# Fitting an antibody to a bacterial phosphocarrier protein

The target was the phosphocarrier protein of *Salisediminibacterium halotolerans*: MQLTVKTPIFGDNATKITEVAGKYPGKVLVKKDHWVVEAKSLLGLLALALQPGDTVEVELEGDVDNKVVDELVETGLFA

The starting binder was an antibody Fv: VH: DVQLQESGPSLVKPSQTLSLTCSVTGDSINILAWSWIRKFPGNRLEYMGFVLYDGSAIYNPSLKSRISITRDTSKNQYYLDLNSVTTEDTATYYCANLLVDYWGQGTLVTVSA VL: DIVLTQSPATLSVTPGNSVSLSCRASQSISDVLHWYQQKSHESPRLLIKYASELMSGIPSRFSGSGSGTDFTLSINSVETEDFGMYFCQQSYGLLATFGGGTKLEIK

In silico complex, binder last:
Amino acid sequence: MQLTVKTPIFGDNATKITEVAGKYPGKVLVKKDHWVVEAKSLLGLLALALQPGDTVEVELEGDVDNKVVDELVETGLFA
Amino acid sequence: DVQLQESGPSLVKPSQTLSLTCSVTGDSINILAWSWIRKFPGNRLEYMGFVLYDGSAIYNPSLKSRISITRDTSKNQYYLDLNSVTTEDTATYYCANLLVDYWGQGTLVTVSA
Amino acid sequence: DIVLTQSPATLSVTPGNSVSLSCRASQSISDVLHWYQQKSHESPRLLIKYASELMSGIPSRFSGSGSGTDFTLSINSVETEDFGMYFCQQSYGLLATFGGGTKLEIK
């Protein structure tokens, strides 16, 4: 699933993402170029340096509901 | 591939400032955050902090009053300044990006009178 | 701080035997736990990320398991090149922390 970043991802914004992903025991992988980060990792999200207009691919592994993608969009941080 | 090289003094006197440079080369270096990590005698590793693409930095609270991590994007260099050092700051210092497992070779810094 | 406690501190093994290394977190860190190897005079090398994902180029005799607070690195049929230090590291929190390490040495 491809998402576009709407807002710079750092600080409280990054915490919103880790909270959404943290609801699920499975992996929520955020991919930018050749970089792959688990969305539960605050350090990893900050290291991706996501900016408005960046595109990311979200990949789900294991016990995680597909609605997590909609929940990420509902944060207002992605479209 | 990304390559990292630490440079700086190998000997620093107590109460002085330890200053190190990390030179970064390779693809996609401007979109990653860069860290400083040190390994004490006895093999304990400590994550000191990192600097983001916009120049803001996040520090280990135990070092916050003494540490500065900065970036010069025109040179692709990252810097560590650690003030008021003591012999307890003797360690091998690494620059690294843990996201992609890129580490410098490490540089031993000894703090001694 | 998220404290990672590694055990044992030293593990002596005859090549060909299998071993397990333990890492325990002071609070749940989900699966955001990574394993590094560091040989003498070398920089650390990432073996396993996110508890169980083997990095490219790492021999399949290495494996990782665990979630929450208890994590294990397993080495099946230890080879002489495997001796060295092993560290766990978490990136669940804003600031990464490392375990104290396990030294794997020849018996």

The site centred on a greasy helical patch of the target (Leu42, Leu43, Gly44, Leu46, Ala47). Around it lay strands bearing Lys27, Trp35, Val37 and Glu38, and loops bearing Phe10, Lys40, Ser41, Ala49 and Gln51. Numbering runs sequentially along each chain.

Nothing was measured: all structures and outcomes here are predictions. Each mutant was built on, and compared with, the best design so far, called the incumbent.

## 1. Heavy-chain alanine 33 to glutamine

Heavy-chain Ala33, in CDR-H1, rested against target Ala47. Changing it to glutamine was expected to improve binding, and this mutant became the incumbent.

Gln33 hydrogen-bonded to the target backbone at Leu46 and Ala47, something a methyl group cannot do. That apparently outweighed the loss of heavy-chain Leu32's contact with target Trp35 and heavy-chain Leu99's with target Val37.

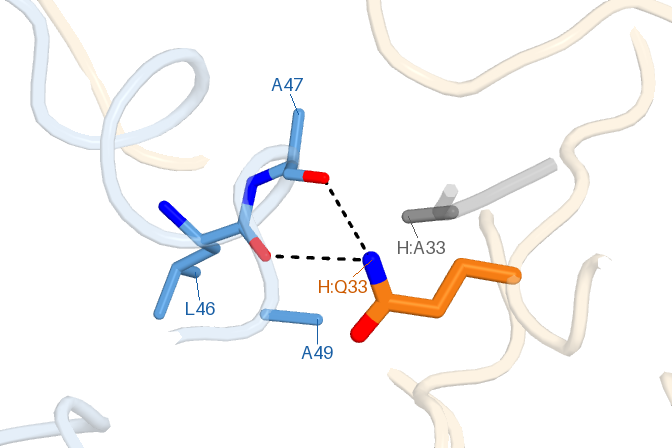
Heavy-chain alanine 33 (gray) to glutamine (orange), with target Leu46, Ala47 and Ala49 in blue. Only one of the repeated predictions is pictured each time, with dashes for its possible hydrogen bonds; the description keeps to bonds found in a majority of the models.

## 2. Heavy-chain glutamine 33 to arginine, leucine 99 to threonine

Heavy-chain Gln33 held those backbone hydrogen bonds, and heavy-chain Leu99, in CDR-H3, touched target Ala47. With arginine and threonine in their places, binding would probably be badly compromised.

No reliable pose emerged. Arginine may have been too long, or threonine too small and polar, but the pair could not be separated.

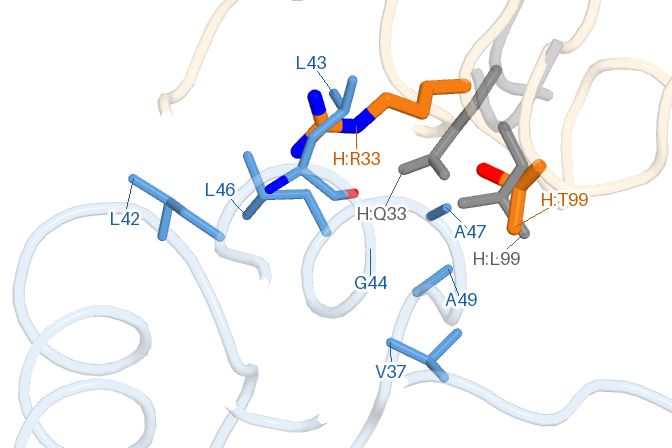
Heavy-chain glutamine 33 to arginine and leucine 99 to threonine, laid onto the earlier pose near target Leu43, Leu46 and Ala47.

## 3. Heavy-chain tyrosine 53 to aspartate

Heavy-chain Tyr53, in CDR-H2, lay against target Ala49 and Gln51 and hydrogen-bonded to the latter. Predicted binding with aspartate worsened.

Asp53 only grazed those residues. The short, charged side chain probably could not replace the surface the ring had covered.

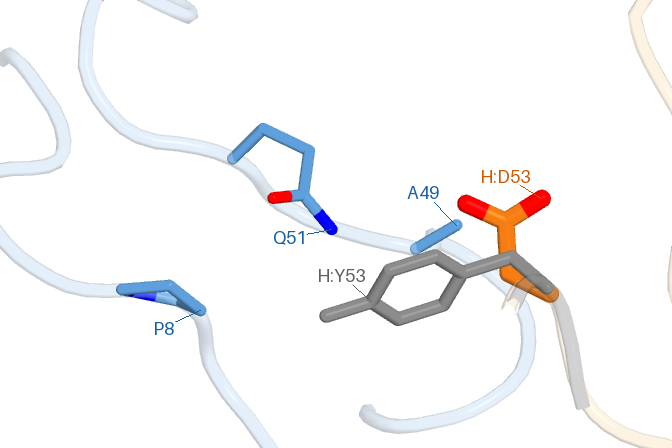
Heavy-chain tyrosine 53 to aspartate, beside target Pro8, Ala49 and Gln51.

## 4. Heavy-chain tyrosine 53 to tryptophan

The same tyrosine, on target Ala49 and Gln51, was next changed to tryptophan. The modelled interaction was stronger than the incumbent's, and the substitution was kept.

Trp53 gave up the hydrogen bond but held both neighbours and reached target Phe10. Heavy-chain Phe50 and Leu98 also picked up target Leu46. Broad aromatic coverage seemed to matter more here than the hydroxyl.

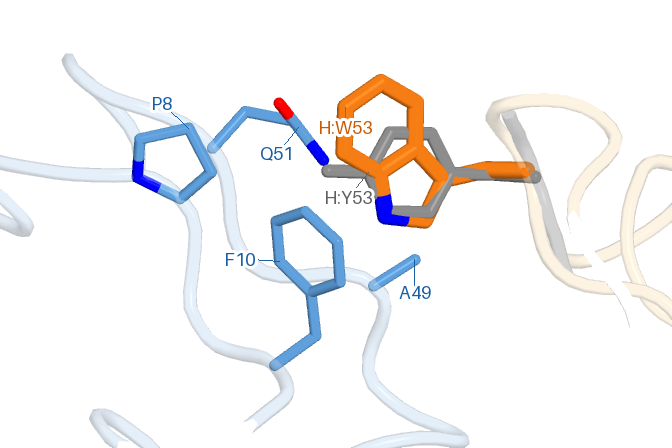
Heavy-chain tyrosine 53 to tryptophan, beside target Pro8, Phe10, Ala49 and Gln51.

## 5. Heavy-chain leucine 99 to isoleucine

Heavy-chain Leu99 still touched target Ala47. For the isoleucine mutant, computed affinity held about steady, so leucine stayed.

Ile99 leaned on target Trp35 instead, and light-chain Ser91 gained a backbone hydrogen bond with target Leu43. One hydrophobic contact had seemingly been traded for another of similar worth.

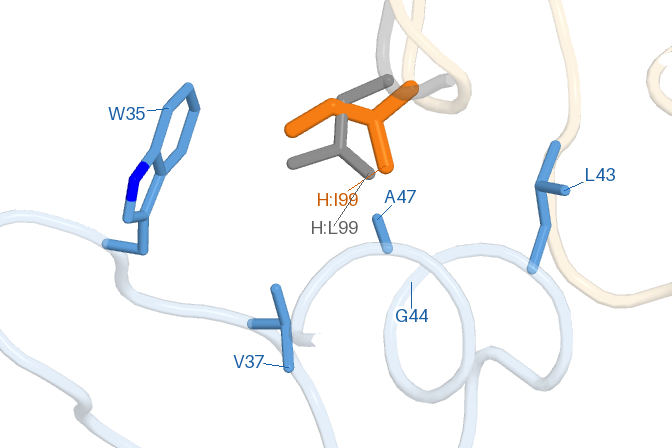
Heavy-chain leucine 99 to isoleucine, near target Trp35, Val37 and Ala47.

## 6. Heavy-chain glutamine 33 to arginine, light-chain leucine 94 to isoleucine

Heavy-chain Gln33 bonded to the target backbone at Leu46 and Ala47, while light-chain Leu94, in CDR-L3, met target Leu42. Substituting arginine and isoleucine was expected to weaken binding severely.

The complex could not be placed with confidence. Arg33 was shared with mutant 2, making its bulk and charge the natural suspects, though it was never tested alone.

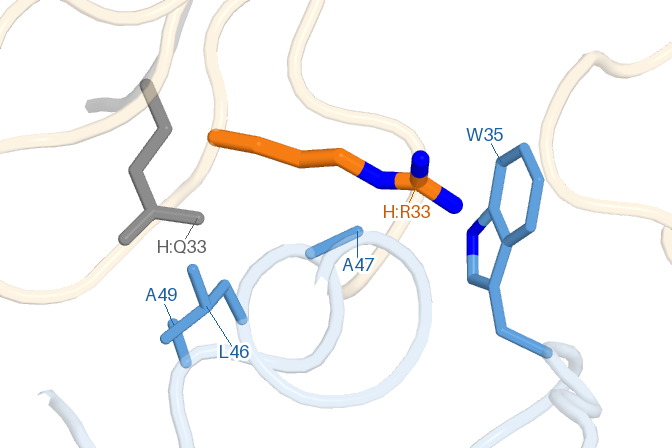
Heavy-chain glutamine 33 to arginine, near target Trp35, Leu46, Ala47 and Ala49.

## 7. Heavy-chain phenylalanine 50 to isoleucine, tyrosine 102 to arginine

Heavy-chain Phe50 covered target Leu43 and Leu46, and heavy-chain Tyr102 sat against target Trp35. If they became isoleucine and arginine, binding would probably suffer greatly.

The prediction gave no dependable pose. Both substitutions removed a ring from a hydrophobic contact, and either could have been responsible.

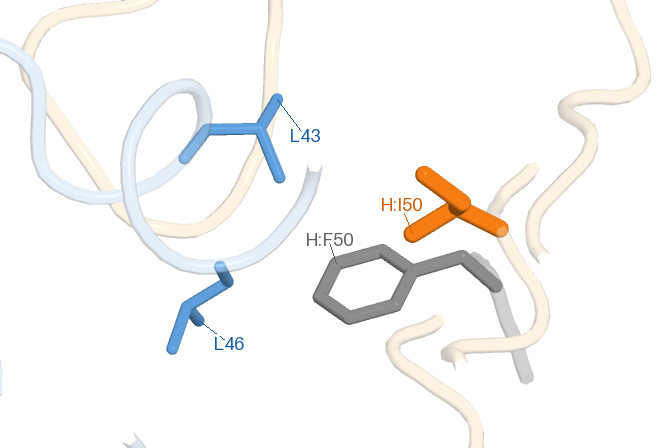
Heavy-chain phenylalanine 50 to isoleucine, beside target Leu43 and Leu46.

## 8. Light-chain aspartate 31 to tyrosine

Light-chain Asp31, in CDR-L1, formed a salt bridge with target Lys27 but also sat near the like charge of target Glu38. Predicted binding with tyrosine improved, giving a new incumbent.

Tyr31 itself made no consistent target contact in this model, so relief of the repulsion is one plausible explanation. The wider interface also shifted. Heavy-chain Leu99 gained target Leu43 and Gly44, and light-chain Gly93 formed a backbone hydrogen bond with target Leu43. Light-chain Glu53 no longer sat near target Glu61, another like-charge pairing. In exchange, light-chain Val32 lost target Lys40, and light-chain Ser91 lost a hydrogen bond to target Ser41.

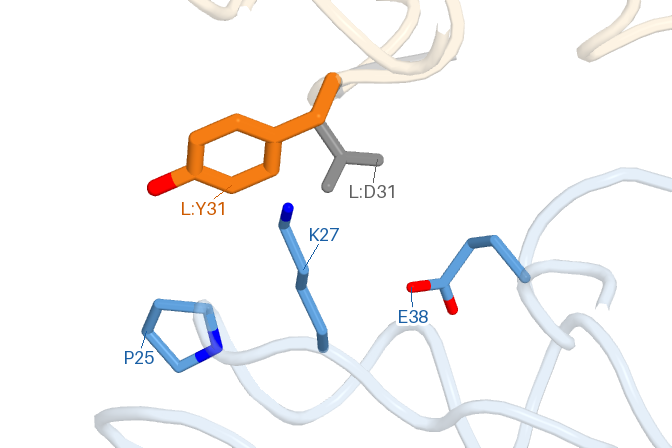
Light-chain aspartate 31 to tyrosine, near target Pro25, Lys27 and Glu38.

## 9. Heavy-chain tyrosine 102 to tryptophan, light-chain leucine 94 to glutamate

Heavy-chain Tyr102 touched target Trp35, and light-chain Leu94 touched target Leu42. Carrying tryptophan and glutamate there, the binder was modelled to interact more strongly than the incumbent, and both were carried forward.

Each new residue kept its predecessor's partner, so the contacts did not explain the gain. Tryptophan offers more surface, and glutamate can lay its methylenes against a leucine with its charge in water, but neither could be credited alone.

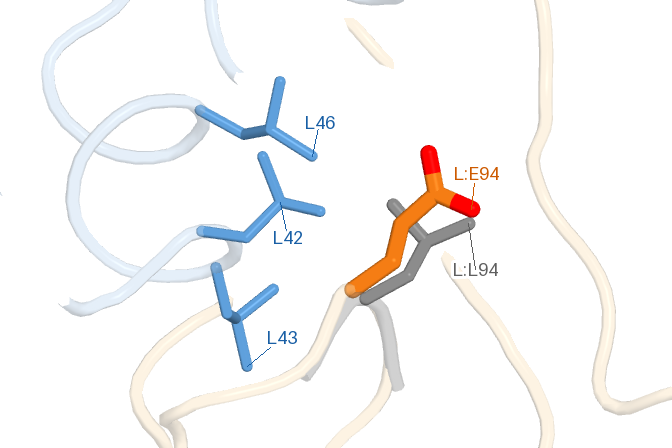
Light-chain leucine 94 to glutamate, beside target Leu42, Leu43 and Leu46.

## 10. Heavy-chain phenylalanine 50 to methionine, light-chain alanine 96 to isoleucine

Heavy-chain Phe50 lay across target Leu43 and Leu46, while light-chain Ala96 just brushed target Leu43. For the mutant with methionine and isoleucine, computed affinity declined steeply.

No trustworthy pose was found. Flexible methionine may have replaced the flat ring poorly, or isoleucine may have crowded the target helix.

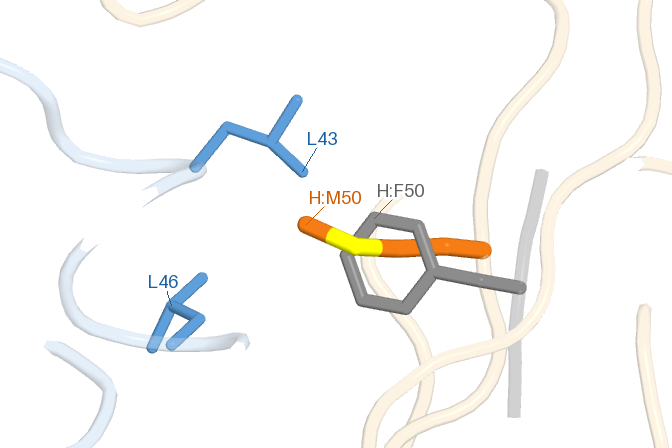
Heavy-chain phenylalanine 50 to methionine, beside target Leu43 and Leu46.

## 11. Light-chain alanine 96 to tyrosine

Light-chain Ala96, with its faint contact to target Leu43, was now changed alone, to tyrosine. This was expected to weaken binding drastically.

Again the pose was uncertain. The likeliest reading, which also fits mutant 10, is that this position had little room for a larger side chain. A light contact need not mean an empty pocket.

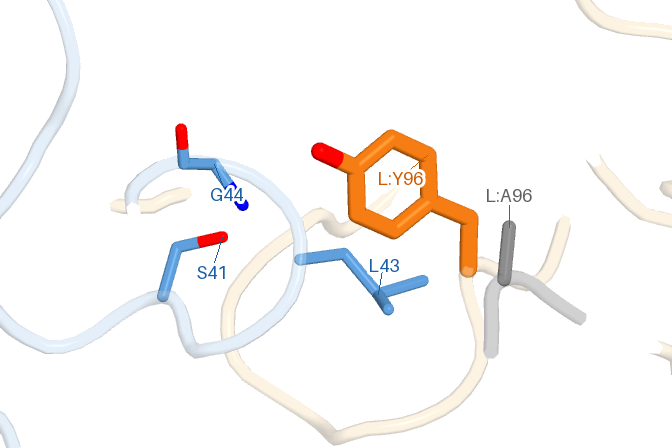
Light-chain alanine 96 to tyrosine, near target Ser41, Leu43 and Gly44.

## 12. Heavy-chain phenylalanine 50 to glycine

Heavy-chain Phe50 was the ring over target Leu43 and Leu46. If it were cut back to glycine, binding would probably be heavily compromised.

Gly50 made no lasting contact. Heavy-chain Leu98 also lost both target leucines, and heavy-chain Gln33 lost its bond to target Leu46. New CDR-H1 contacts with target Trp35 and Ala47 did not compensate. The ring seemed to support the packing around it, consistent with mutants 7 and 10.

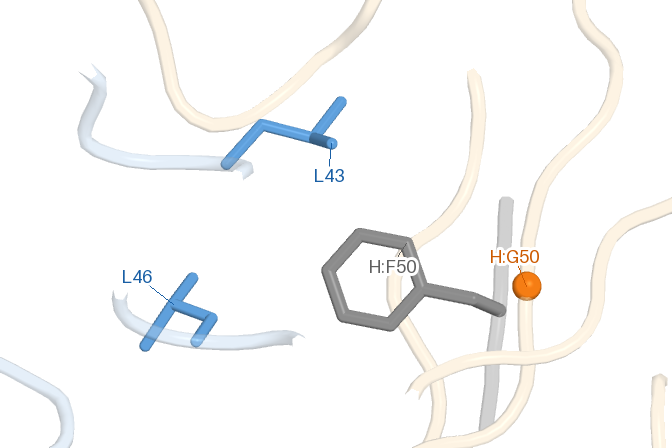
Heavy-chain phenylalanine 50 to glycine, beside target Leu43 and Leu46.

## 13. Heavy-chain leucine 98 to serine

Heavy-chain Leu98, in CDR-H3, nestled against target Leu43, Leu46 and Ala47. Predicted binding with serine worsened sharply.

Ser98 scarcely reached target Leu43, and neighbouring heavy-chain Leu99 lost target Leu43 and Gly44. The heavy chain gained contacts with target Trp35 and Ala47, but a small polar residue probably left the hydrophobic centre underfilled.

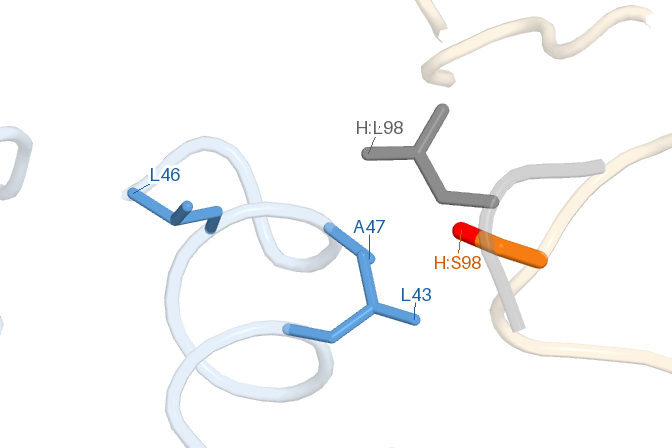
Heavy-chain leucine 98 to serine, beside target Leu43, Leu46 and Ala47.

## 14. Light-chain tyrosine 31 to serine

In the current incumbent, light-chain Tyr31 had settled against target Lys27 and Glu38, hydrogen-bonding to the latter. With serine instead, the modelled interaction was weaker than the incumbent's.

Ser31 kept only a glancing contact with target Lys27. Since serine is also neutral, tyrosine's value probably went beyond removing aspartate's charge, and included its ring and reach.

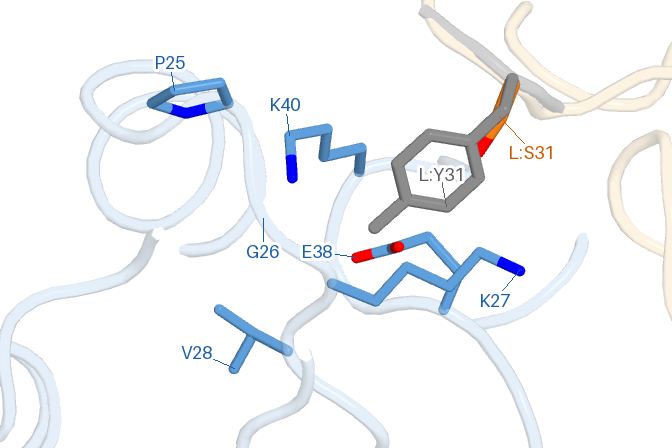
Light-chain tyrosine 31 to serine, near target Lys27, Glu38 and Lys40.

## 15. Heavy-chain alanine 57 to threonine, leucine 99 to glutamate

Heavy-chain Ala57 had no regular target contact, whereas heavy-chain Leu99 touched target Leu43, Gly44 and Ala47. For the mutant with threonine and glutamate, computed affinity fell a long way.

Thr57 stayed clear of the target, and Glu99 kept only Ala47. Heavy-chain Gln33 and Phe50 lost target Leu46, and heavy-chain Leu98 lost target Leu43, despite some new CDR-H1 contacts. A charge on the hydrophobic patch was the likelier cause, although it was not isolated.

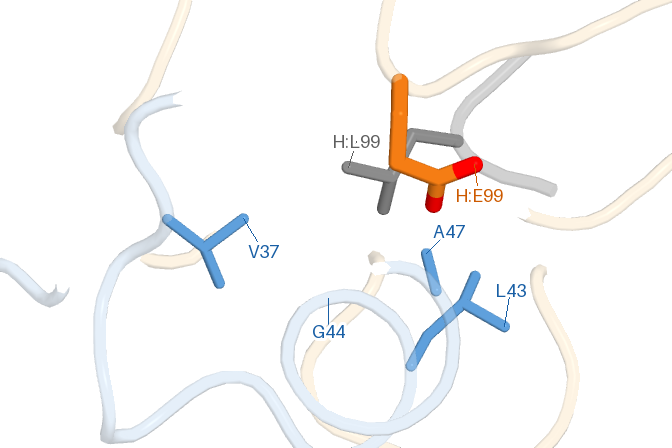
Heavy-chain leucine 99 to glutamate, near target Val37, Leu43, Gly44 and Ala47.

## 16. Heavy-chain aspartate 54 to threonine

Heavy-chain Asp54, in CDR-H2, only skimmed target Phe10. Threonine was expected to leave binding about as it was, and the incumbent stood.

Thr54 packed against that ring, and heavy-chain Gln33 regained a hydrogen bond to the backbone of target Ala47. The contacts did not explain why these additions brought no clear benefit.

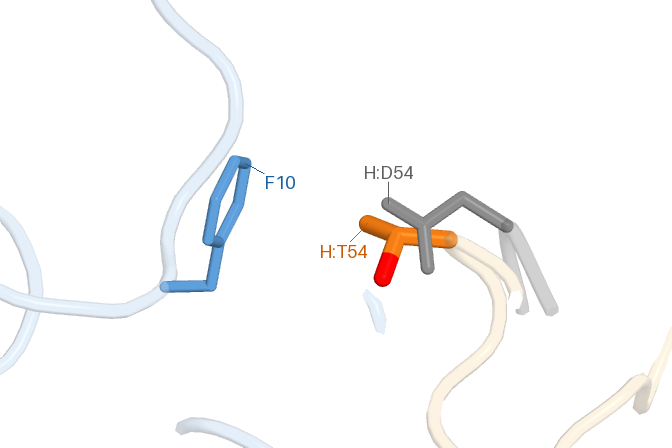
Heavy-chain aspartate 54 to threonine, beside target Phe10.

## 17. Light-chain tyrosine 50 to lysine

Light-chain Tyr50, in CDR-L2, lay on target Val37 and Glu38 and hydrogen-bonded to the Glu38 backbone. If it became lysine, binding would probably be far weaker.

Lys50 bonded to the backbone of target Val36 instead, and formed no salt bridge with Glu38. Losing the ring's packing along the strand was the probable cost.

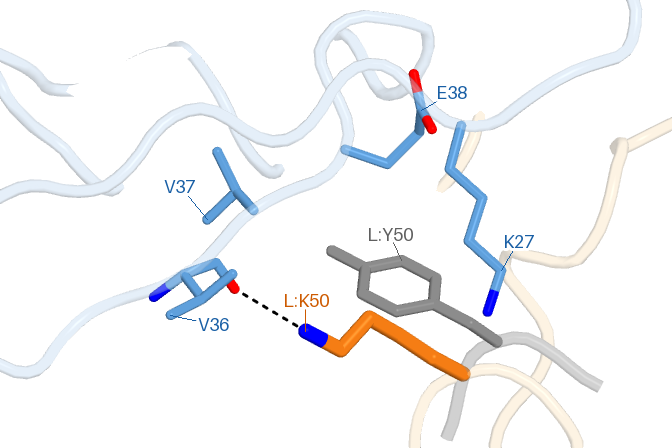
Light-chain tyrosine 50 to lysine, near target Lys27, Val36, Val37 and Glu38.

## The resulting design

The best design was mutant 9, carrying heavy-chain Gln33, Trp53 and Trp102 with light-chain Tyr31 and Glu94. It was predicted to bind far better than the start, through a confidently modelled interface.

Its sequence was: VH: DVQLQESGPSLVKPSQTLSLTCSVTGDSINILQWSWIRKFPGNRLEYMGFVLWDGSAIYNPSLKSRISITRDTSKNQYYLDLNSVTTEDTATYYCANLLVDWWGQGTLVTVSA VL: DIVLTQSPATLSVTPGNSVSLSCRASQSISYVLHWYQQKSHESPRLLIKYASELMSGIPSRFSGSGSGTDFTLSINSVETEDFGMYFCQQSYGELATFGGGTKLEIK

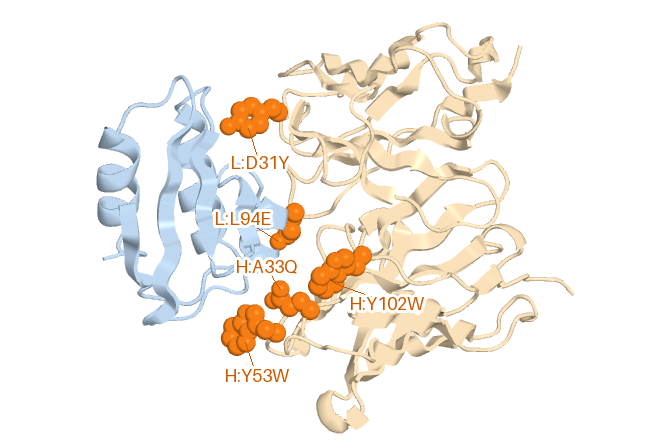
The final complex, with the target pale blue, the binder pale orange and the substituted side chains as orange spheres.

## What this target wants from a binder

The predictions favored hydrophobic cover for target Leu43, Gly44, Leu46 and Ala47, supplied by heavy-chain Phe50, Leu98 and Leu99, with isoleucine tolerated at 99. Heavy-chain Gln33 added a neutral hydrogen-bond donor for the target backbone. Light-chain Ser91, Tyr92 and Gly93 hydrogen-bonded along target Ser41 to Leu43, though they were never varied.

Around this centre, the models favored large aromatics: heavy-chain Trp53 over target Pro8, Phe10, Ala49 and Gln51, and light-chain Tyr31 and Tyr50 around target Glu38. Heavy-chain Trp102, on target Trp35, and light-chain Glu94, on target Leu42, were supported only as a pair.

The predictions argued against shrinking heavy-chain residues 50, 53 or 98, enlarging light-chain Ala96, placing an acid or a small residue at light-chain 31, or trading light-chain Tyr50 for lysine. Arginine at heavy-chain 33 and polar or charged residues at heavy-chain 99 also looked best avoided, though that evidence came only from double mutants.